# Nanobody mutations at a monooxygenase interface

The target was antibiotic biosynthesis monooxygenase from Ideonella sp.

Target sequence: MTPALEDVATTFPDDLAKAVFRVDKFIVPGPSLPAFFAKMHEIQQVVRQMPGCRRDLLLQQSGGAGEFNVVRIIEWASTEAVESAIATMQRRFKEEGFDPTAFFVQHLGAKTDFGLYRVA

Starting nanobody: QVQLQESGGGLVQPGGSLRLSCAASGRTSSSYYMSWFRQAPGKEREFVATANWDGSRTFYADSVQGRFTVSRDNAKNTVYLQMNSLKPEDTAVYYCAIIQERPGGSLEFYWGQGTQVTVSS

Backbone model:
Amino acid sequence: MTPALEDVATTFPDDLAKAVFRVDKFIVPGPSLPAFFAKMHEIQQVVRQMPGCRRDLLLQQSGGAGEFNVVRIIEWASTEAVESAIATMQRRFKEEGFDPTAFFVQHLGAKTDFGLYRVA
Amino acid sequence: QVQLQESGGGLVQPGGSLRLSCAASGRTSSSYYMSWFRQAPGKEREFVATANWDGSRTFYADSVQGRFTVSRDNAKNTVYLQMNSLKPEDTAVYYCAIIQERPGGSLEFYWGQGTQVTVSS
């Protein structure tokens, strides 16, 4: 249902007012892209099923001069949802014997930039 | 500020061995990985090996698996790379790195100056 134009112009939609966006930025060398994307897609399949996950986008740079060529954006319904998801993923990684930092060290060899954002 | 100094590089014949060392000084307190990377002329820097903070987990590039061994001595803040069965394609400048996780999970890399390894008959 699309709200009336006047409603959109005068108020912030309630579902966006509490939303938290996790934005993870990577510098991924060309030879690493297949393995990196395969792992990220695997993780996305899990994350997209979690309570409060509205969107999970994995973006590859198609232009511009930015230094990060891969960006992942996850929209969460609330702070509580993102905190719960982090705990769940940490537990799952431990059970699987997966070390995310070692994976990034092996495939990136460069800094990462992870952050949480709200709609301004 | 973290300072890293590699040593042990040199000229060696194919099939030979070298042991690289990297001593770290001036660091922040946090969990970290110590790693080796290399860069051959005209190529991008590539991952070689890494060890987690207590050395209990190690990881290697496919090209060096079975030939190279990474280890660390935390009392000396030093990481080592034992390189056996060296091949001409191992010729590169070898860099030590420390990888720290910042609050929020972002990674920062701190690099040494590099040491030259040349494998030539």

All structures and binding effects described here were computed rather than measured.

## Leu107Trp

Leu107, in the binder's CDR3 loop, lay against target Thr101 and Phe104, and its backbone hydrogen-bonded to target Thr112. With Leu107Trp in place, predicted binding was far weaker than for the starting design, and leucine stayed. Tryptophan reached target Pro100 and Phe114 as well, but binder Ser106 lost its hydrogen bond to the Phe114 backbone. The bulky ring probably disturbed the loop's seating.

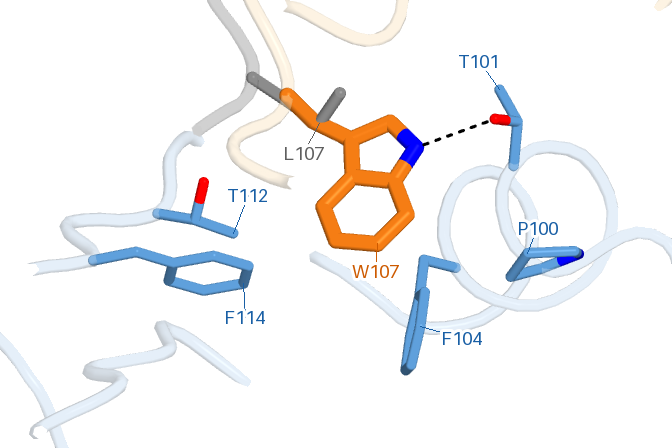
Leu107Trp, with the old side chain gray, the new one orange, and target Pro100, Thr101, Phe104, Thr112 and Phe114 blue. Each close-up shows one of several predicted models, with close polar atoms joined by dashes; some don't hold up in repeat predictions, and the text doesn't count them.

## Ser31Ala

Binder Ser31, in CDR1, had no consistent contact with the target. Given Ser31Ala, binding was expected to be greatly diminished, and the mutation was dropped. Alanine found no lasting partner either, yet the binder shifted and its Phe109 left target Lys111. The local contacts did not explain so large a loss.

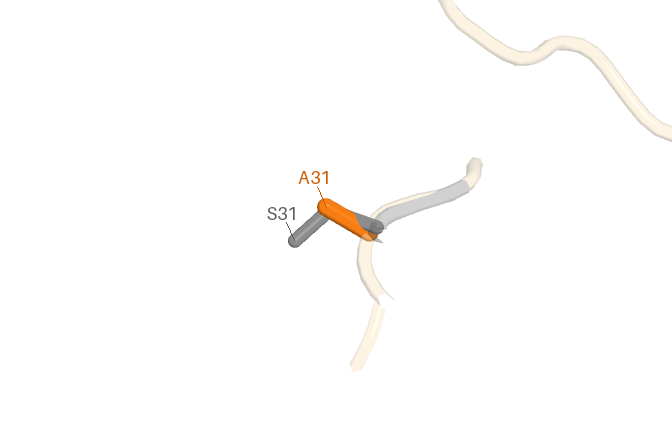
Ser31Ala, with the earlier binder superimposed on the new pose and no target residue near enough to draw.

## Phe59Gln

Binder Phe59, in CDR2, rested against target Ala102 and Gln106. The Phe59Gln mutation left predicted affinity about the same and was not adopted. Glutamine only grazed these residues and target Phe103, while binder Phe37 gained contact with target Val105. The ring at position 59 appeared dispensable.

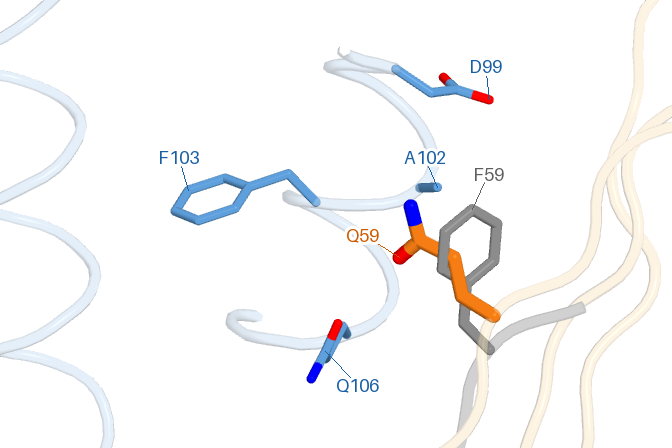
Phe59Gln beside target Asp99, Ala102, Phe103 and Gln106.

## Tyr33Asp

Binder Tyr33, in CDR1, hydrogen-bonded to target Asp99 and touched target Thr101 and Ala102. With Tyr33Asp in place, modelled binding was far weaker, so tyrosine remained. The variant could not be placed reliably on the target. Aspartate probably sacrificed packing while bringing a negative charge close to that of target Asp99.

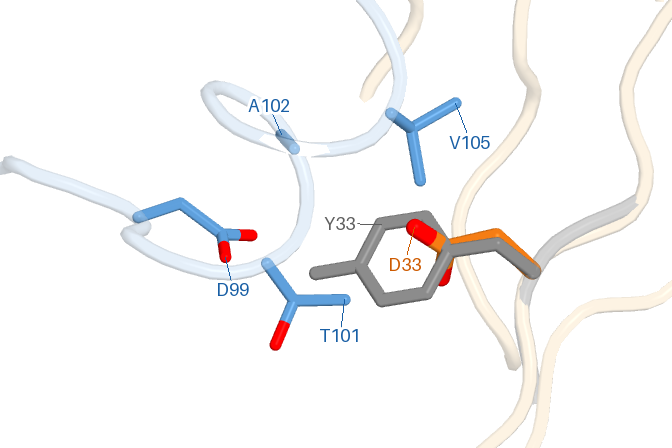
Tyr33Asp superimposed on the earlier pose, near target Asp99, Thr101, Ala102 and Val105.

## Gly104Val

Binder Gly104, in CDR3, only brushed target Arg22 and Phe114. Given Gly104Val, expected binding improved, and this variant became the best design so far. Valine settled against target Phe114 and Leu116, and its backbone hydrogen-bonded to Arg22. A nonpolar side chain probably covered hydrophobic strand surface that glycine had left exposed.

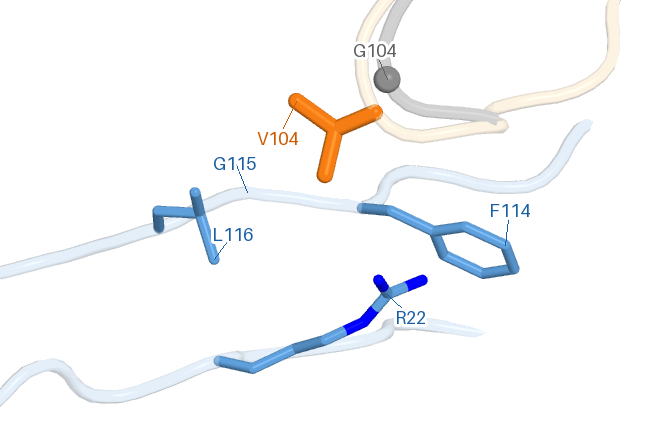
Gly104Val beside target Arg22, Phe114, Gly115 and Leu116.

## Leu107Ile

Binder Leu107 still touched target Thr101 and Phe104 and bonded to target Thr112. The Leu107Ile mutation spared predicted affinity without improving on the best design so far, so leucine was kept. Isoleucine preserved the backbone bonds and moved its packing to Thr112, while binder Glu101 engaged target Thr101. A branched side chain of equal size seemed to suit the site similarly.

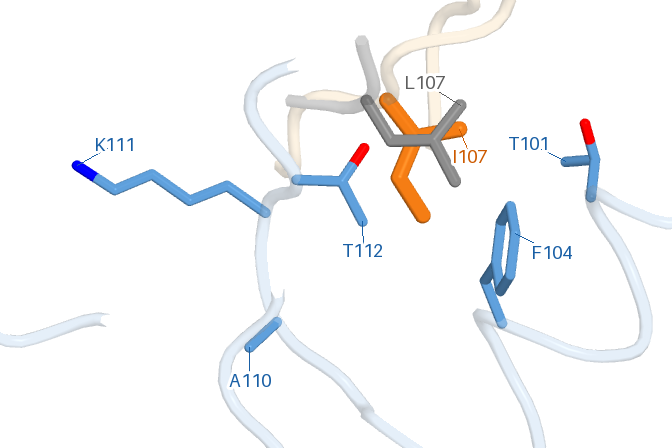
Leu107Ile among target Thr101, Phe104, Ala110, Lys111 and Thr112.

## Tyr33Met

Binder Tyr33 now lay against target Asp99, Thr101 and Ala102, still hydrogen-bonding to Asp99. With Tyr33Met in place, computed binding was about the same, and the mutation was set aside. Methionine kept the packing on Thr101 and Ala102, and binder Trp53 also reached Thr101. Both the hydrogen bond and the salt bridge from binder Arg57 to Asp99 disappeared, suggesting that packing could suffice here.

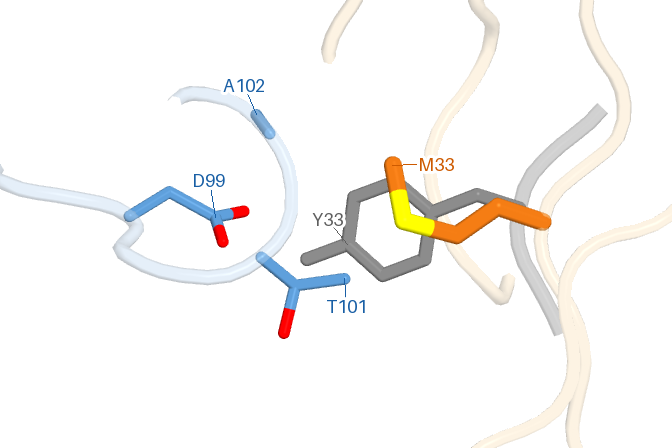
Tyr33Met beside target Asp99, Thr101 and Ala102.

## Phe109Ile

Binder Phe109, in CDR3, spanned target Val105, Gly109, Ala110 and Lys111. Given Phe109Ile, expected binding was sharply diminished, and phenylalanine stayed. No dependable binding arrangement emerged. A shorter, branched side chain probably could not replace the flat ring where the target's helix gave way to a loop.

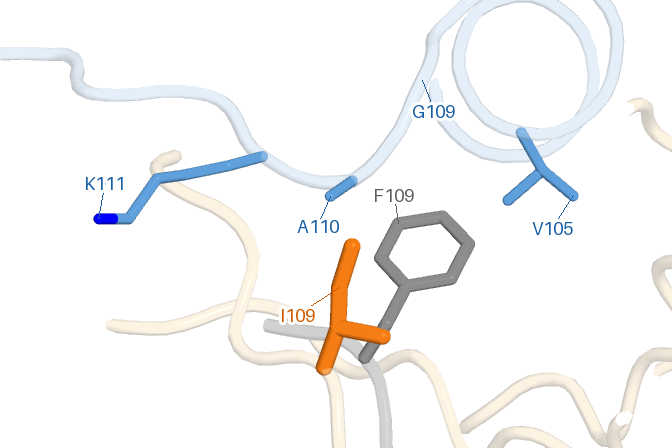
Phe109Ile with target Val105, Gly109, Ala110 and Lys111.

## Phe109Met

The same binder ring, covering target Val105 and the adjoining loop, was next exchanged for methionine. The Phe109Met mutation severely compromised predicted affinity and was discarded. Methionine merely skimmed target Ala110, the binder shifted, and its framework residue Phe37 lost target Val105 and Gly109. Together with the isoleucine result, this suggested that the ring's shape mattered beyond its hydrophobicity.

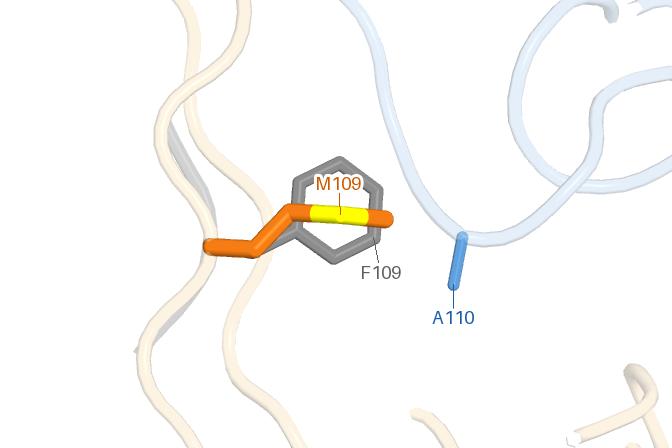
Phe109Met near target Ala110, with the earlier binder superimposed on the new pose.

## Leu107Met

Binder Leu107 combined packing against target Thr101 and Phe104 with backbone bonds to target Thr112. With Leu107Met in place, predicted binding was weaker than for the best design so far, which was retained. Methionine kept all these contacts, so they did not explain the decline. Ordering its more flexible chain may have carried a cost.

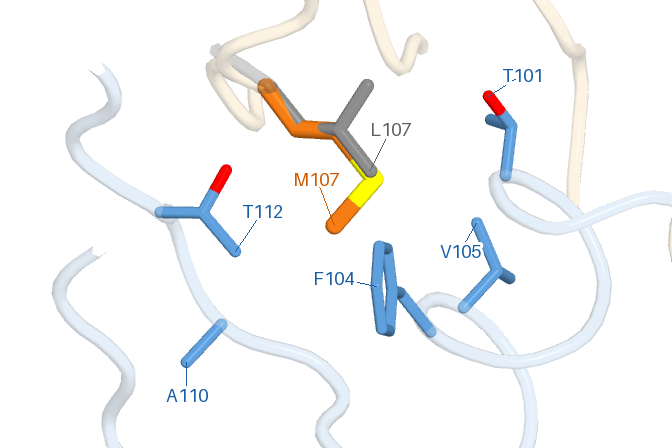
Leu107Met among target Thr101, Phe104, Val105, Ala110 and Thr112.

## Val104Leu

Binder Val104 sat against target Phe114 and Leu116, with its backbone bonded to target Arg22. Given Val104Leu, binding was expected to improve, and the variant became the best design so far. Leucine kept those contacts and added target Gly115. Elsewhere, binder Glu101 gained packing and a hydrogen bond with target Thr101, while binder Tyr33 left target Ala102. The longer side chain probably covered the hydrophobic strand more fully.

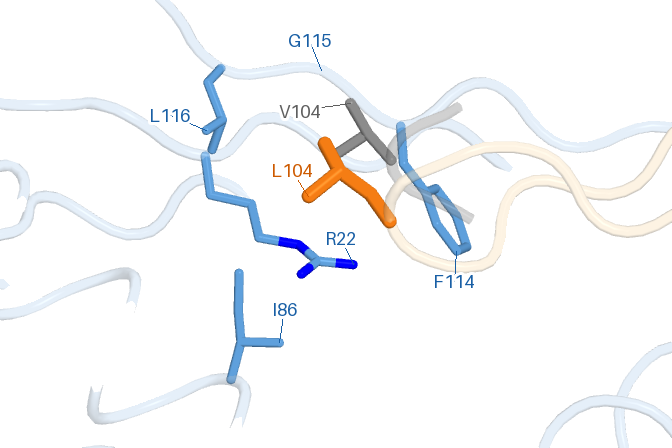
Val104Leu beside target Arg22, Ile86, Phe114, Gly115 and Leu116.

## Ser106Thr

Binder Ser106, in CDR3, touched target Phe114 and hydrogen-bonded to its backbone. The Ser106Thr mutation made little difference to computed affinity and was not carried forward. Threonine lost the packing but kept the bond, suggesting that the hydroxyl common to both residues was the useful feature.

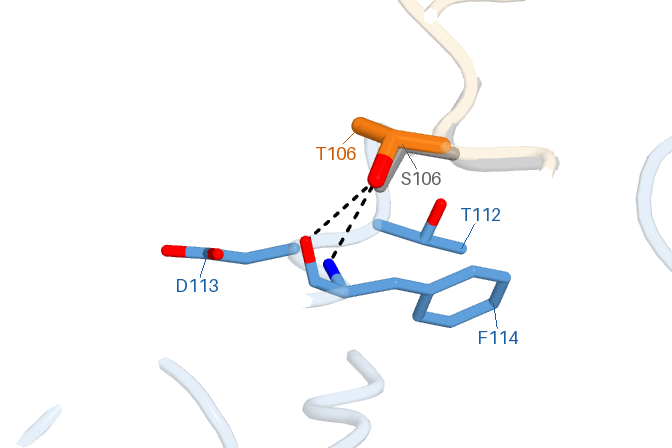
Ser106Thr alongside target Thr112, Asp113 and Phe114.

## Ser35Arg

Binder Ser35, in CDR1, made only glancing contact with target Val105. With Ser35Arg in place, modelled binding was far weaker, and serine remained. The complex could not be predicted with confidence. A long, charged side chain probably had little room beside the nonpolar Val105, which other binder residues already surrounded.

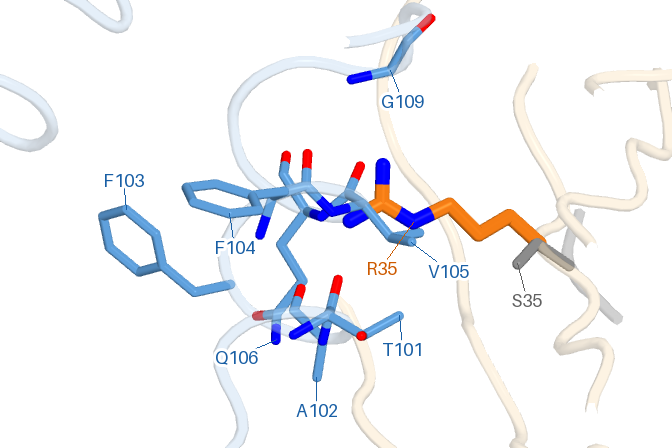
Ser35Arg superimposed on the earlier pose, near target Thr101 through Gln106 and Gly109.

## Ser106Leu

Binder Ser106, hydrogen-bonded to the backbone of target Phe114, was next replaced by leucine. Given Ser106Leu, expected binding fell steeply, so serine was kept. Leucine touched Phe114 without forming the bond, and binder Glu101 and Phe37 parted from target Thr101 and Gly109, respectively. Loss of the hydroxyl, perhaps compounded by added bulk, was the likely cause.

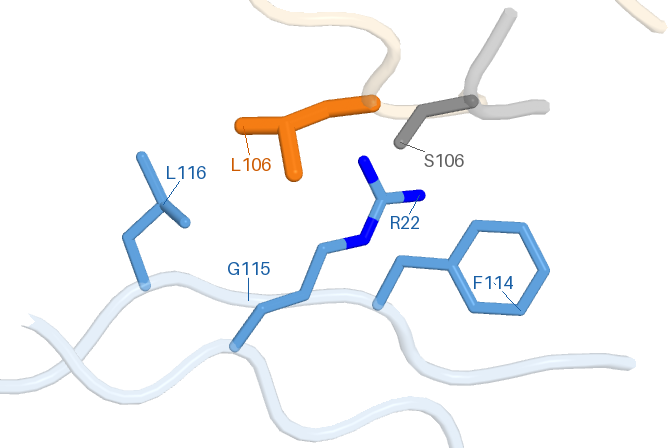
Ser106Leu near target Arg22, Phe114, Gly115 and Leu116, with the earlier binder superimposed on the new pose.

## Leu107Tyr

Binder Leu107 nestled against target Thr101 and Phe104, its backbone paired with target Thr112. The Leu107Tyr mutation heavily compromised predicted affinity and was dropped. Tyrosine kept the pairing and added hydrogen bonds to the backbones of target Phe104 and Ala110, but binder Ser106 switched its bond from target Phe114 to Thr112. As with tryptophan, a large ring seemed to gain contacts at its neighbor's expense.

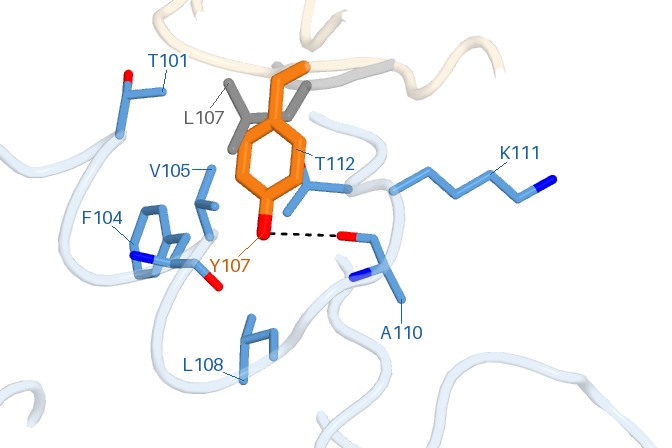
Leu107Tyr among target Thr101, Phe104, Ala110, Lys111 and Thr112.

## Ile99Tyr

Binder Ile99, in CDR3, leaned on target Val105. With Ile99Tyr in place, computed binding was far weaker than for the best design so far, and isoleucine stayed. Tyrosine still touched Val105, so the contacts offered no explanation, although crowding by the larger ring was plausible.

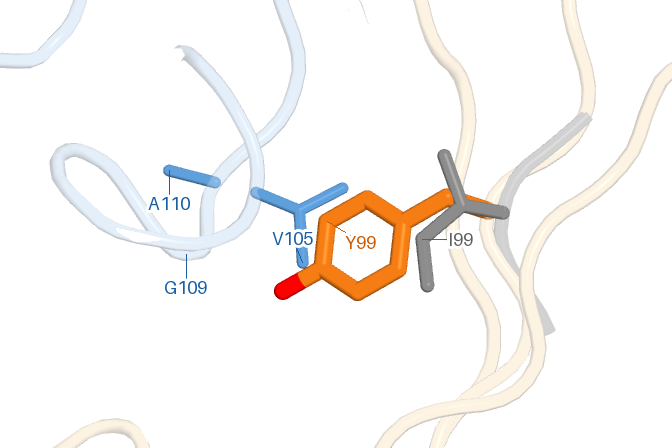
Ile99Tyr beside target Val105, Gly109 and Ala110.

## The final design

The best design overall differed from the start only by Gly104Leu, reached through valine. Its predicted binding was far stronger, and its interface was modelled with confidence.

Final sequence: QVQLQESGGGLVQPGGSLRLSCAASGRTSSSYYMSWFRQAPGKEREFVATANWDGSRTFYADSVQGRFTVSRDNAKNTVYLQMNSLKPEDTAVYYCAIIQERPLGSLEFYWGQGTQVTVSS

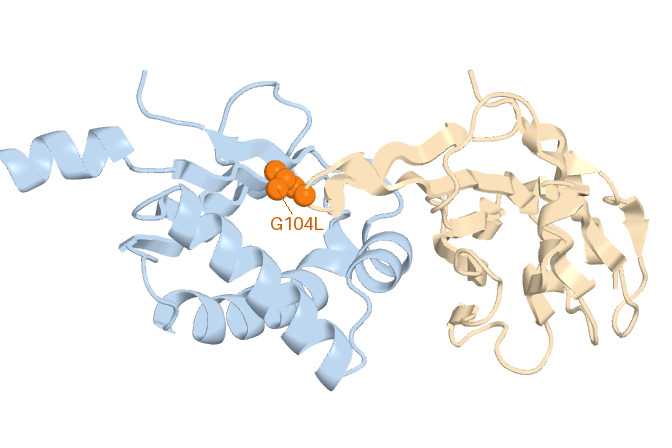
The final complex, with the target pale blue, the binder pale orange and the Gly104Leu side chain as orange spheres.

## What the predictions favored

The predictions favored a binder whose CDR3 lay closely along target residues 109 to 116. Binder position 104 did best with leucine, a branched nonpolar side chain covering target Phe114, Gly115 and Leu116. Position 106 called for serine or threonine, able to bond to the Phe114 backbone. Position 107 suited leucine or isoleucine, with its backbone bonded to target Thr112. Position 109 favored phenylalanine across target Val105 and the following loop, while binder Phe37, Phe47, Thr50 and Ile99 also gathered around Val105. Near target Ala102 there was more latitude, with methionine tolerated at binder position 33 and glutamine at 59.

The predictions argued against large aromatic rings at binder positions 99 and 107, methionine at 107, leucine at 106 and aliphatic replacements at 109. They also disfavored aspartate at binder position 33, near target Asp99, and arginine at 35, beside target Val105. Binder Ser31 fared much better than alanine despite having no steady partner, so even a residue outside the contact surface could not be assumed free to change.